# Side-chain replacements in a minibinder for a Paramecium autophagy-related protein

The target is an autophagy-related protein from Paramecium.

Target sequence: MFQTKTKQKSFRELHTVQERQAIFKDKISHYPDMIPVILEKHPKSKIQHLNKQLYFLPQNIDIYFRMIQFRDTIKSTLQISSKQSLYFHIGNQVLPEDIKLADIYEKKKDSEDGFLYITFSDLEVFGFNSN

Starting binder sequence: SLYEELKKQLKNLLKILQKLGKNGVLSEEDVKKIPYFEKVFKDAEEGKASEEEIIKAIKEIFNILINLD

Predicted structure:
Amino acid sequence: MFQTKTKQKSFRELHTVQERQAIFKDKISHYPDMIPVILEKHPKSKIQHLNKQLYFLPQNIDIYFRMIQFRDTIKSTLQISSKQSLYFHIGNQVLPEDIKLADIYEKKKDSEDGFLYITFSDLEVFGFNSN
Amino acid sequence: SLYEELKKQLKNLLKILQKLGKNGVLSEEDVKKIPYFEKVFKDAEEGKASEEEIIKAIKEIFNILINLD
């Protein structure tokens, strides 16, 4: 099934840096002890987009148990089979199952706006891309 | 053990949820669920909650958290 290429704007396309910084500051003040995650479909994945981009995940919880639950919730929201594989990536790297989210956040958060950007895909490995 | 780890996870999630309730960022419907989760945790401390009950509570709290705006 094709999605139109211009149907879903990314969080960075929807908001200027200044707007993202303001959103971050506001949300962090309301949601202590949580990690703000931007979750978006990888452009090359054929899975449909999510309507909601911004999520808050607990930082002091075993990432393996929580990321499995998060992944299952996202699968349900996308209305895809429980047997369909769904992978999360930070940049080109698949999200490790056994690392605390707080440690990944400090190393991988966006230096300009503070959000942790994660993409989801039906493919475990995005090979190289000529562009 | 798994049971002790589940109790610890429920405790931590419940603390987060209680704090959010105090900060006024939860819906009325979700605030009303807090006493139920507190009872499950109390039962777990007394060894009266099954692993399945603890896991269910953990999942329900987590679902509230990921639906925050």

Every structure and outcome described here is computed by a structure prediction model, and none rests on a binding measurement.

## The binder's loops and the target's Y31

The first trial makes the replacement V25Y in a binder loop, and the modelled interface improves. Valine and tyrosine both rest against the target's H30 and Y31, but the larger, flat ring plausibly covers these aromatic side chains better. Elsewhere, binder L6 gains contact with target F65. V25Y is carried forward into the parent sequence, the best design so far, on which the next trial is built.

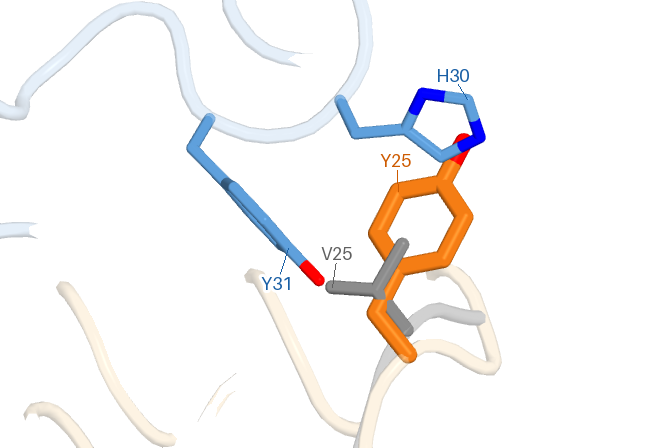
V25Y beside target H30 and Y31, with the old side chain in gray, the new one in orange and target residues in blue. In every panel, a dashed line is a polar contact in that particular model; the text follows the consensus of the predictions, so the two can differ.

Trial 2 combines Q9Y, N12I and Y25T, with a strongly negative predicted effect. Binder Y9 keeps the glutamine's contact with target F65 but loses target I61, and I12 also leaves I61, only grazing target N60. T25 still meets target H30 and Y31, though with much less surface to offer. Any of these changes could contribute, and none is kept.

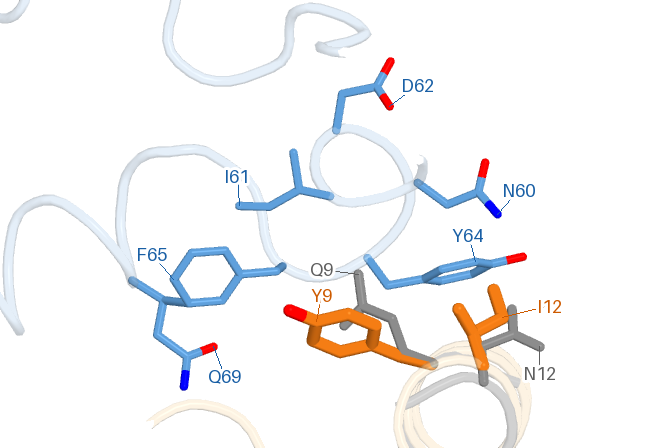
Q9Y and N12I with target N60, I61, Y64 and F65.

In trial 3, L68F makes the design much less likely to bind, by the model. The leucine, near the binder's C-terminus, lies against target Y31 and M34 and forms a backbone hydrogen bond to target K52. Phenylalanine retains only the Y31 contact, and the neighbouring D69 loses its backbone hydrogen bonds to target K27 and Y31. The rigid ring seems to fit poorly enough to displace the binder's tail.

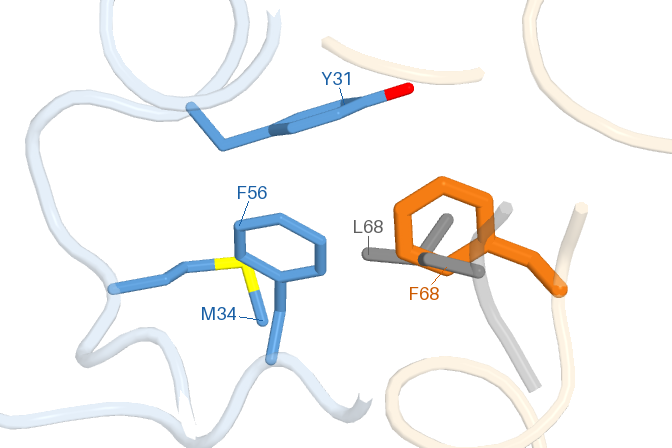
L68F with target Y31, M34 and F56.

## The faces of helices 1 and 3

Trial 4 introduces L20I, F62M and N67Q, and the modelled interface is about as good as before. In binder helix 1, I20 keeps the contact with target Y31. In helix 3, methionine gives up the phenylalanine's contacts with target L57, Q69 and F70, keeps R66 and adds P58, while Q67 stays at the margin. A new salt bridge between binder D69 and target K52 may offset some of the losses. The parent sequence stands.

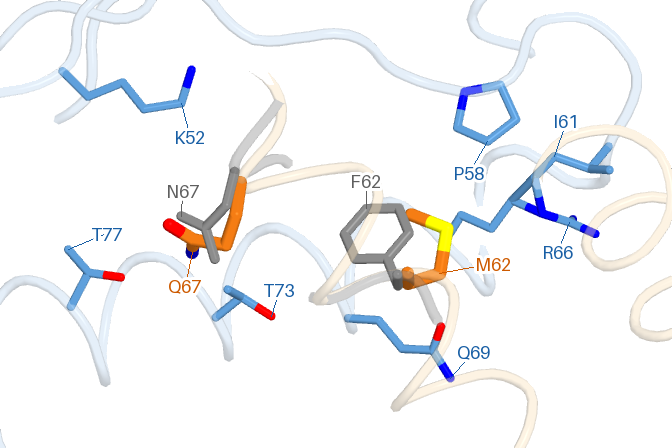
F62M and N67Q with target K52, P58, R66, Q69 and T73.

Tested alone in trial 5, L20I has a neutral predicted effect. Both isomers reach target Y31. Binder Y25 loses Y31 and L68 loses target M34, while K19 gains target P32. Position 20 appears to accept either aliphatic shape, and leucine stays.

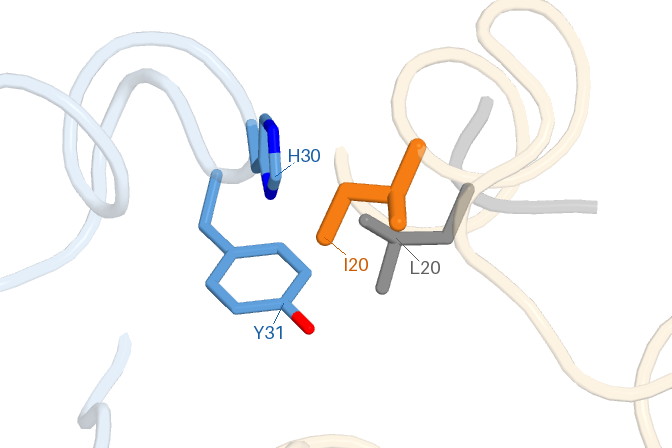
L20I with target H30 and Y31.

With K19H, Y25T and N67W in trial 6, the modelled interface deteriorates sharply. Histidine touches target P32 but forfeits the lysine's salt bridge to target D33, and T25 no longer reaches target H30. W67 spreads over target K52, Y55 and T77, yet this added contact does not rescue the design. Both trials containing Y25T fare badly, which is consistent with a preference for the ring, although neither isolates it.

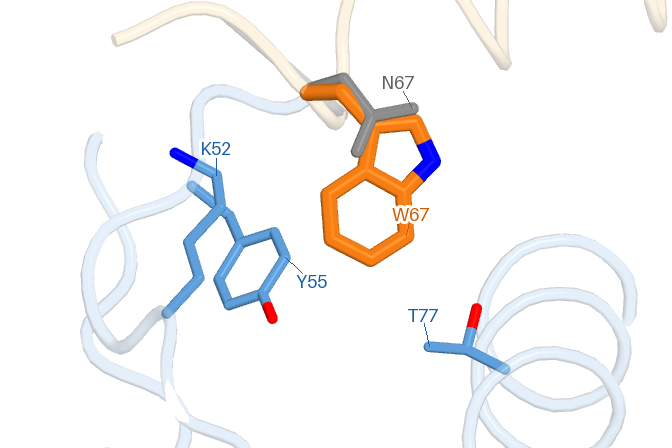
N67W with target K52, Y55 and T77.

Trial 7 brings together L13A, I58L and I66S, and the predicted effect is negative. Binder L13 lies against target P58 and I61, whereas alanine only brushes I61. Serine at 66 exchanges the isoleucine's contacts with target F70 and T73 for Y55. L58 still meets target F65. The likeliest cost is the removal of hydrophobic bulk from both helices at once.

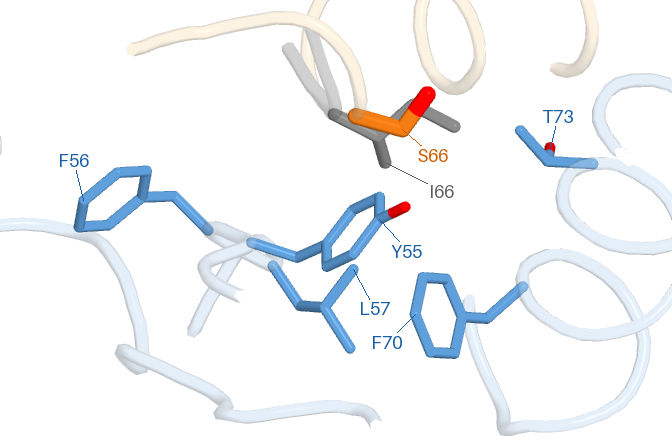
I66S with target Y55, L57, F70 and T73.

## The surface around the target's M34

Trial 8 makes the single replacement L68E, and the design becomes far less likely to bind, by the model. The binder can no longer be placed with confidence, so there are no new contacts to interpret. Since the leucine sits against target Y31 and M34, a reasonable inference is that this nonpolar site cannot repay the cost of stripping water from a carboxylate.

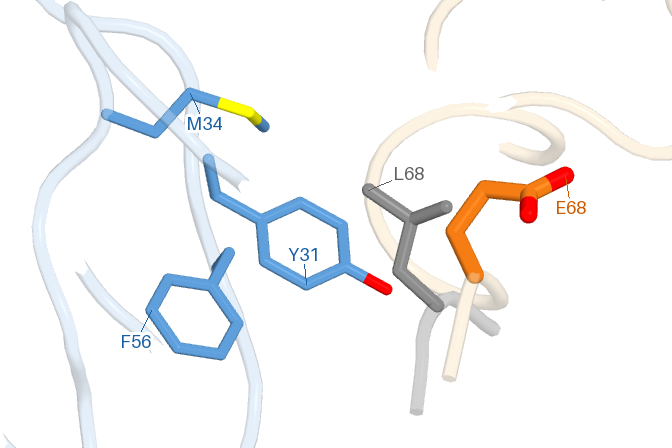
L68E with target Y31, M34 and F56.

L65Y, in trial 9, leaves the prediction essentially level. The leucine in binder helix 3 touches target M34, and tyrosine extends to P58 as well. Binder I66 gains target Y55 and a backbone hydrogen bond to K52, and L68 gains target F56, while F62 loses target R66. There is evidently room for a ring here in the model, but the extra contacts bring no clear advantage and the replacement is not kept.

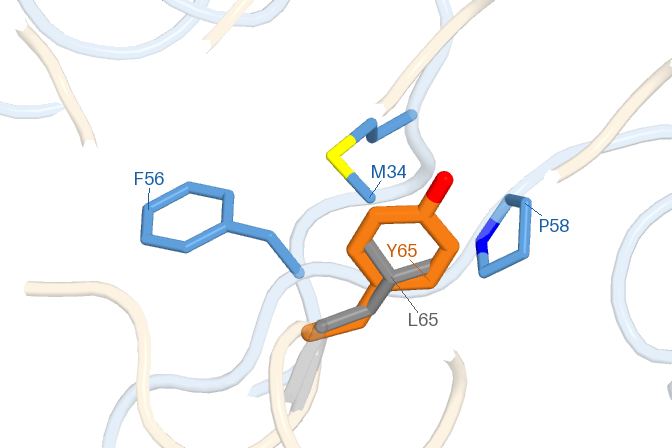
L65Y with target M34, F56 and P58.

Trial 10 combines K19E, I66L and D69A, and the modelled interface deteriorates. Binder L66 keeps target F70 and T73 and adds Y55, L57 and the backbone bond to K52. A69 preserves the bonds to target K27 and Y31, which need only its main chain. Glutamate at 19, however, replaces the salt-bridge partner of target D33 with a like charge and makes no stable contact. That reversal is the most plausible cause, though it is not tested alone.

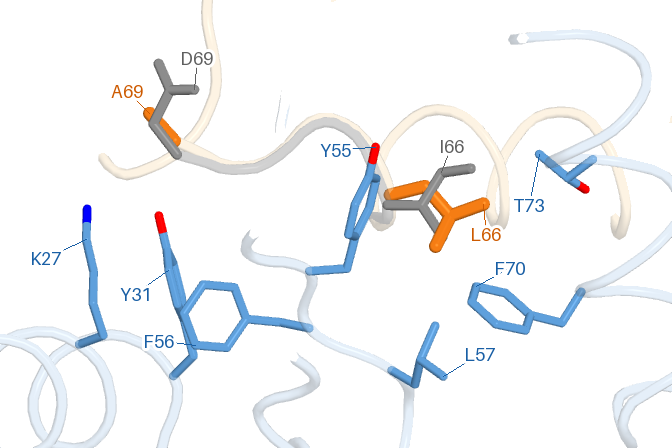
I66L and D69A with target K27, Y31, Y55, L57, F70 and T73.

For trial 11 the replacements are Q9D, L65F and I66M, and their predicted effect is positive. Binder D9 gives up target F65, keeps I61 and forms a hydrogen bond to the backbone of I63, a role well suited to a short carboxylate. The binder's new F65 covers target M34 and P58. Flexible M66 keeps target F70 and T73 while adding Y55 and the backbone bond to K52. Along helix 1, binder L6 shifts to target Y64, L13 gains target F65 and I16 gains target D33.

Similar gains at positions 65 and 66 appear in trial 9 without benefit, so the D9 bond may matter, but the credit belongs to the combination. All three replacements enter the parent sequence.

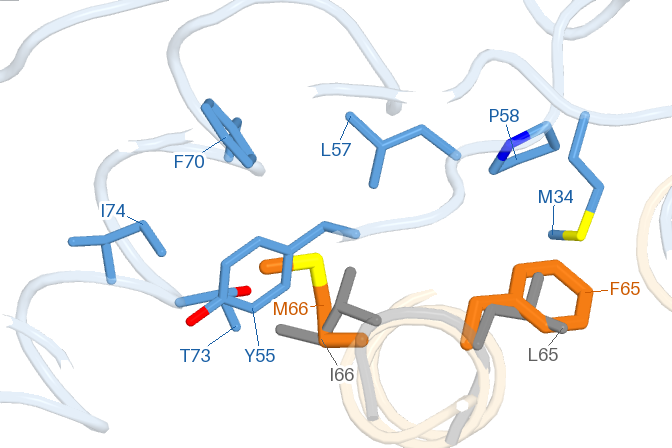
I66M and L65F with target M34, Y55, P58, F70 and T73.

## The rim of the interface and the binder's tail

Trial 12 tests L20I, I58K and D69P, and the design is about as likely to bind as the new parent sequence, by the model. Binder I20 again meets target Y31. I58 rests on target Y64 and F65, whereas lysine only skims Y64. Proline at 69 retains the backbone bonds to target K27 and Y31, suggesting that the aspartate side chain is dispensable. M66 loses its bond to target K52 with no evident net cost.

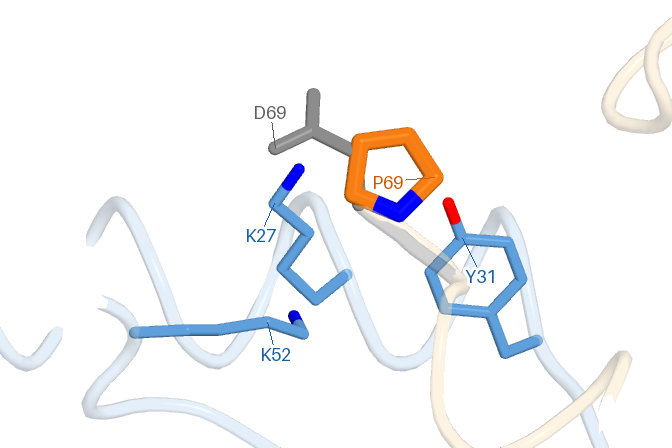
D69P with target K27, Y31 and K52.

The modelled interface also holds steady under N12I, L20I and I58K in trial 13. Binder I12 takes over the asparagine's contact with target I61, I20 stays on target Y31, and K58 has no lasting partner. Taken with trial 12, this suggests that the packing at position 58 contributes little. Neither set is carried forward.

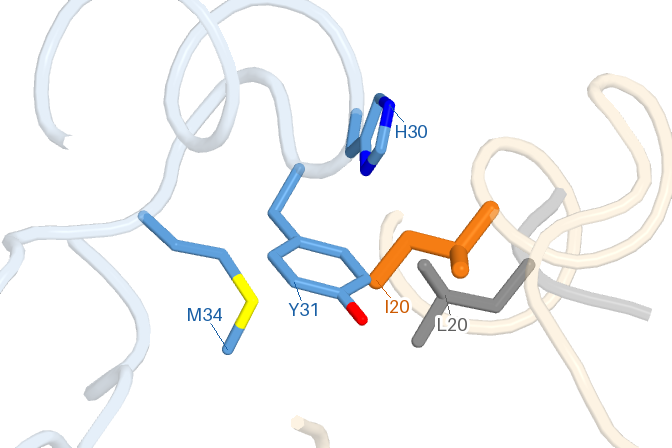
L20I with target H30, Y31 and M34.

In trial 14, L20Y, I55D and L68H have a large negative predicted effect. Binder Y20 keeps target Y31 and adds M34, while D55 loses the isoleucine's contact with target Y64. H68 touches and hydrogen-bonds to Y31 and keeps the backbone bond to K52, but abandons the leucine's contacts with target M34 and F56. Binder D69 also loses its bond to target K27. The resemblance to L68F points toward position 68, although the other replacements may share the cost.

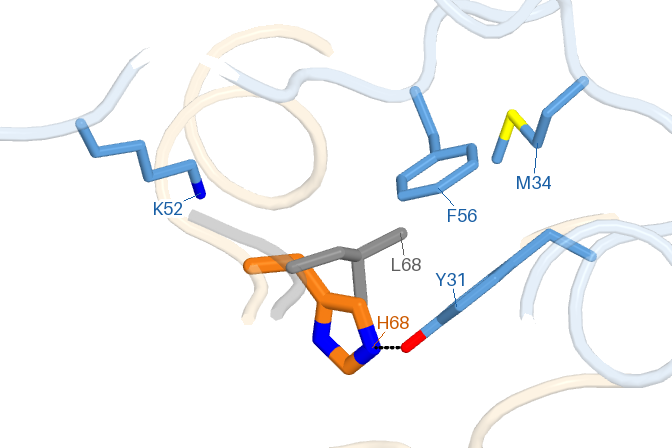
L68H with target Y31, M34, K52 and F56.

Trial 15 isolates N12I, and the prediction hardly moves. Either side chain lies against target I61, and no other contact changes. Extra hydrophobicity seems to earn nothing here, so asparagine remains. The result also makes N12I a less likely cause of the decline in trial 2.

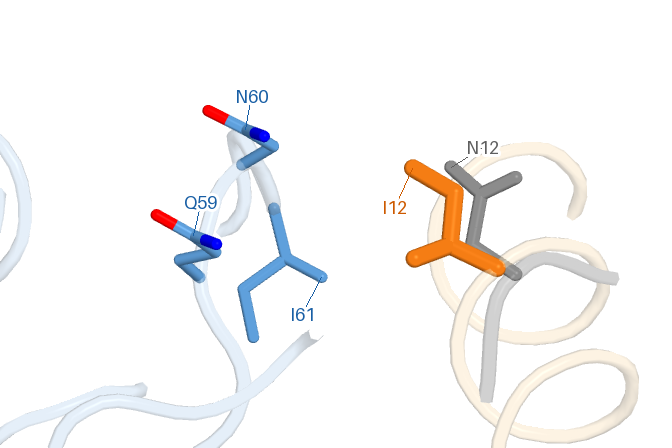
N12I with target Q59, N60 and I61.

## Nonpolar contacts along the target's strands and helices

After L20H, F62R and F65S in trial 16, the design is less likely to bind, by the model. Binder F62 spans target L57, F65, Q69, F70 and T73. Arginine keeps target F65 and hydrogen-bonds to T73 but loses the rest. Serine at binder position 65 loses target P58 and makes only glancing contact with M34 and F56. H20 reaches target Y31 and M34, while L68 loses M34. Exchanging both phenylalanines for polar residues probably leaves this hydrophobic surface poorly covered.

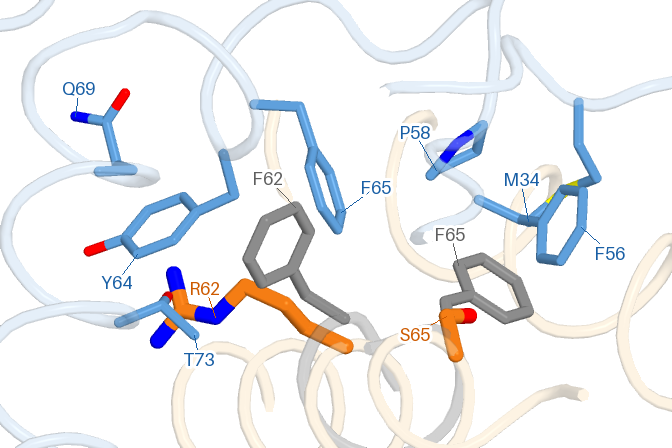
F62R and F65S with target M34, F56, P58, F65, Q69 and T73.

Trial 17 introduces L13P, I58F and D69W, and the modelled interface deteriorates greatly. Proline, which tends to distort a helix, keeps target I61 but loses the leucine's contacts with target P58 and F65. Binder F58 moves from target Y64 and F65 to I61, R66 and Q69. W69 lies against target K27, Y31, L54 and F56, but its backbone bonds are gone, and L68 loses F56. A disturbed helix 1, a displaced tail or both could account for the result.

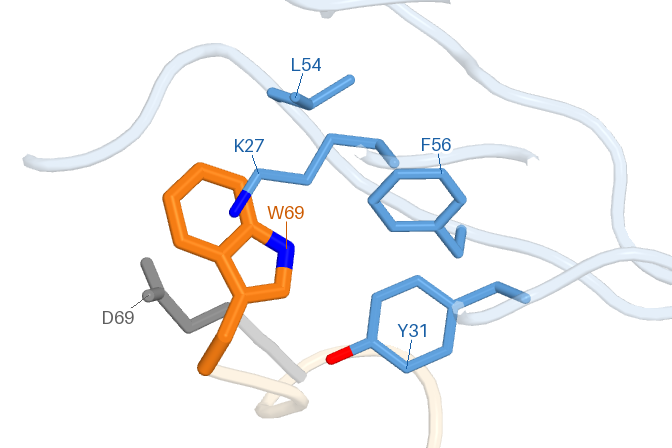
D69W with target K27, Y31, L54 and F56.

The predicted effect of N12I, N63T and N67Q in trial 18 is negligible. Binder I12 still meets target I61, T63 drops a faint contact with target T73, and Q67 remains just within reach of target K52. These positions look peripheral. Binder M66 also loses target F70 and T73, and the contacts do not explain why this goes unpenalized.

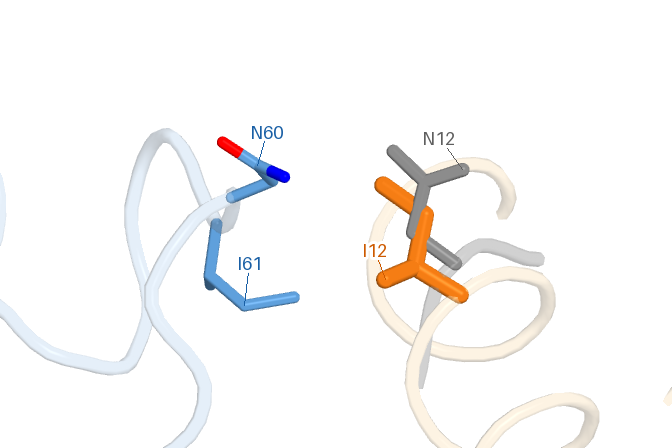
N12I with target N60 and I61.

Trial 19 combines L2R, I58V and L68Q, leaving the design much less likely to bind, by the model. Binder R2 loses only a marginal contact with target I63, and V58 keeps target F65 while losing Y64. Q68 preserves the backbone bond to target K52 but loses the leucine's packing against Y31, M34 and F56, and D69 again loses its bond to target K27. Given the tolerance seen at position 58, the polar residue at 68 is the probable cause.

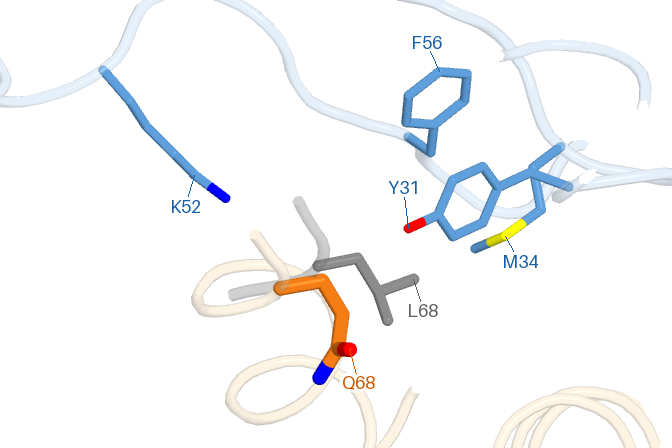
L68Q with target Y31, M34, K52 and F56.

## What the target asks of a binder

The best design overall comes from trial 11 and carries Q9D, V25Y, L65F and I66M. Its interface is predicted with confidence, and by the model it is far more likely to bind than the starting design.

Final binder sequence: SLYEELKKDLKNLLKILQKLGKNGYLSEEDVKKIPYFEKVFKDAEEGKASEEEIIKAIKEIFNIFMNLD

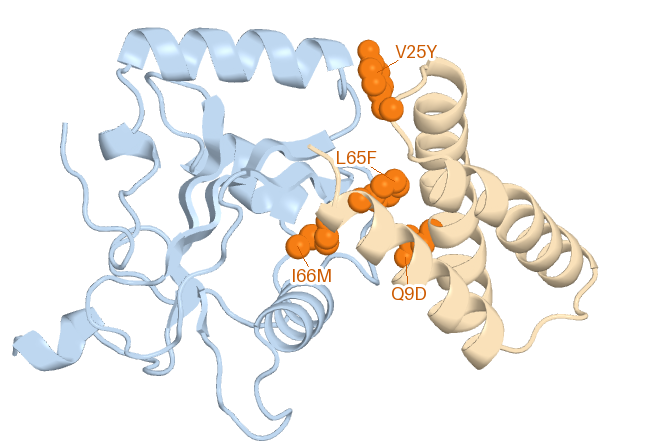
The final complex, with the target in pale blue, the binder in pale orange and the side chains that differ from the start as orange spheres.

The predictions most clearly favor leucine at binder position 68, against target Y31, M34 and F56. Every design with another residue there fares much worse, and L68F shows that hydrophobicity without the right shape is insufficient. They also favor tyrosine at 25, beside target H30 and Y31, the only replacement that helps on its own.

Evidence from combined replacements favors large nonpolar side chains across the middle of the interface: leucine at 13 against target P58 and I61, phenylalanine at 62 against target L57 and F70 (with methionine apparently tolerated), phenylalanine at 65 over target M34 and P58, and methionine at 66 near target Y55 and F70. The favored polar contacts are K19 with target D33, D9 with the backbone of target I63, and the tail's main-chain bonds to target K27, Y31 and K52. Binder positions 12, 20, 58, 63 and 67 accept some substitutions without predicted gain, as does 69 with proline.

The predictions argue against polar, charged or aromatic residues at 68. Less directly, they disfavor threonine at 25, an acid at 19, alanine or proline at 13, polar residues at 62, 65 and 66, and a bulky side chain at 69 that costs the tail its backbone hydrogen bonds.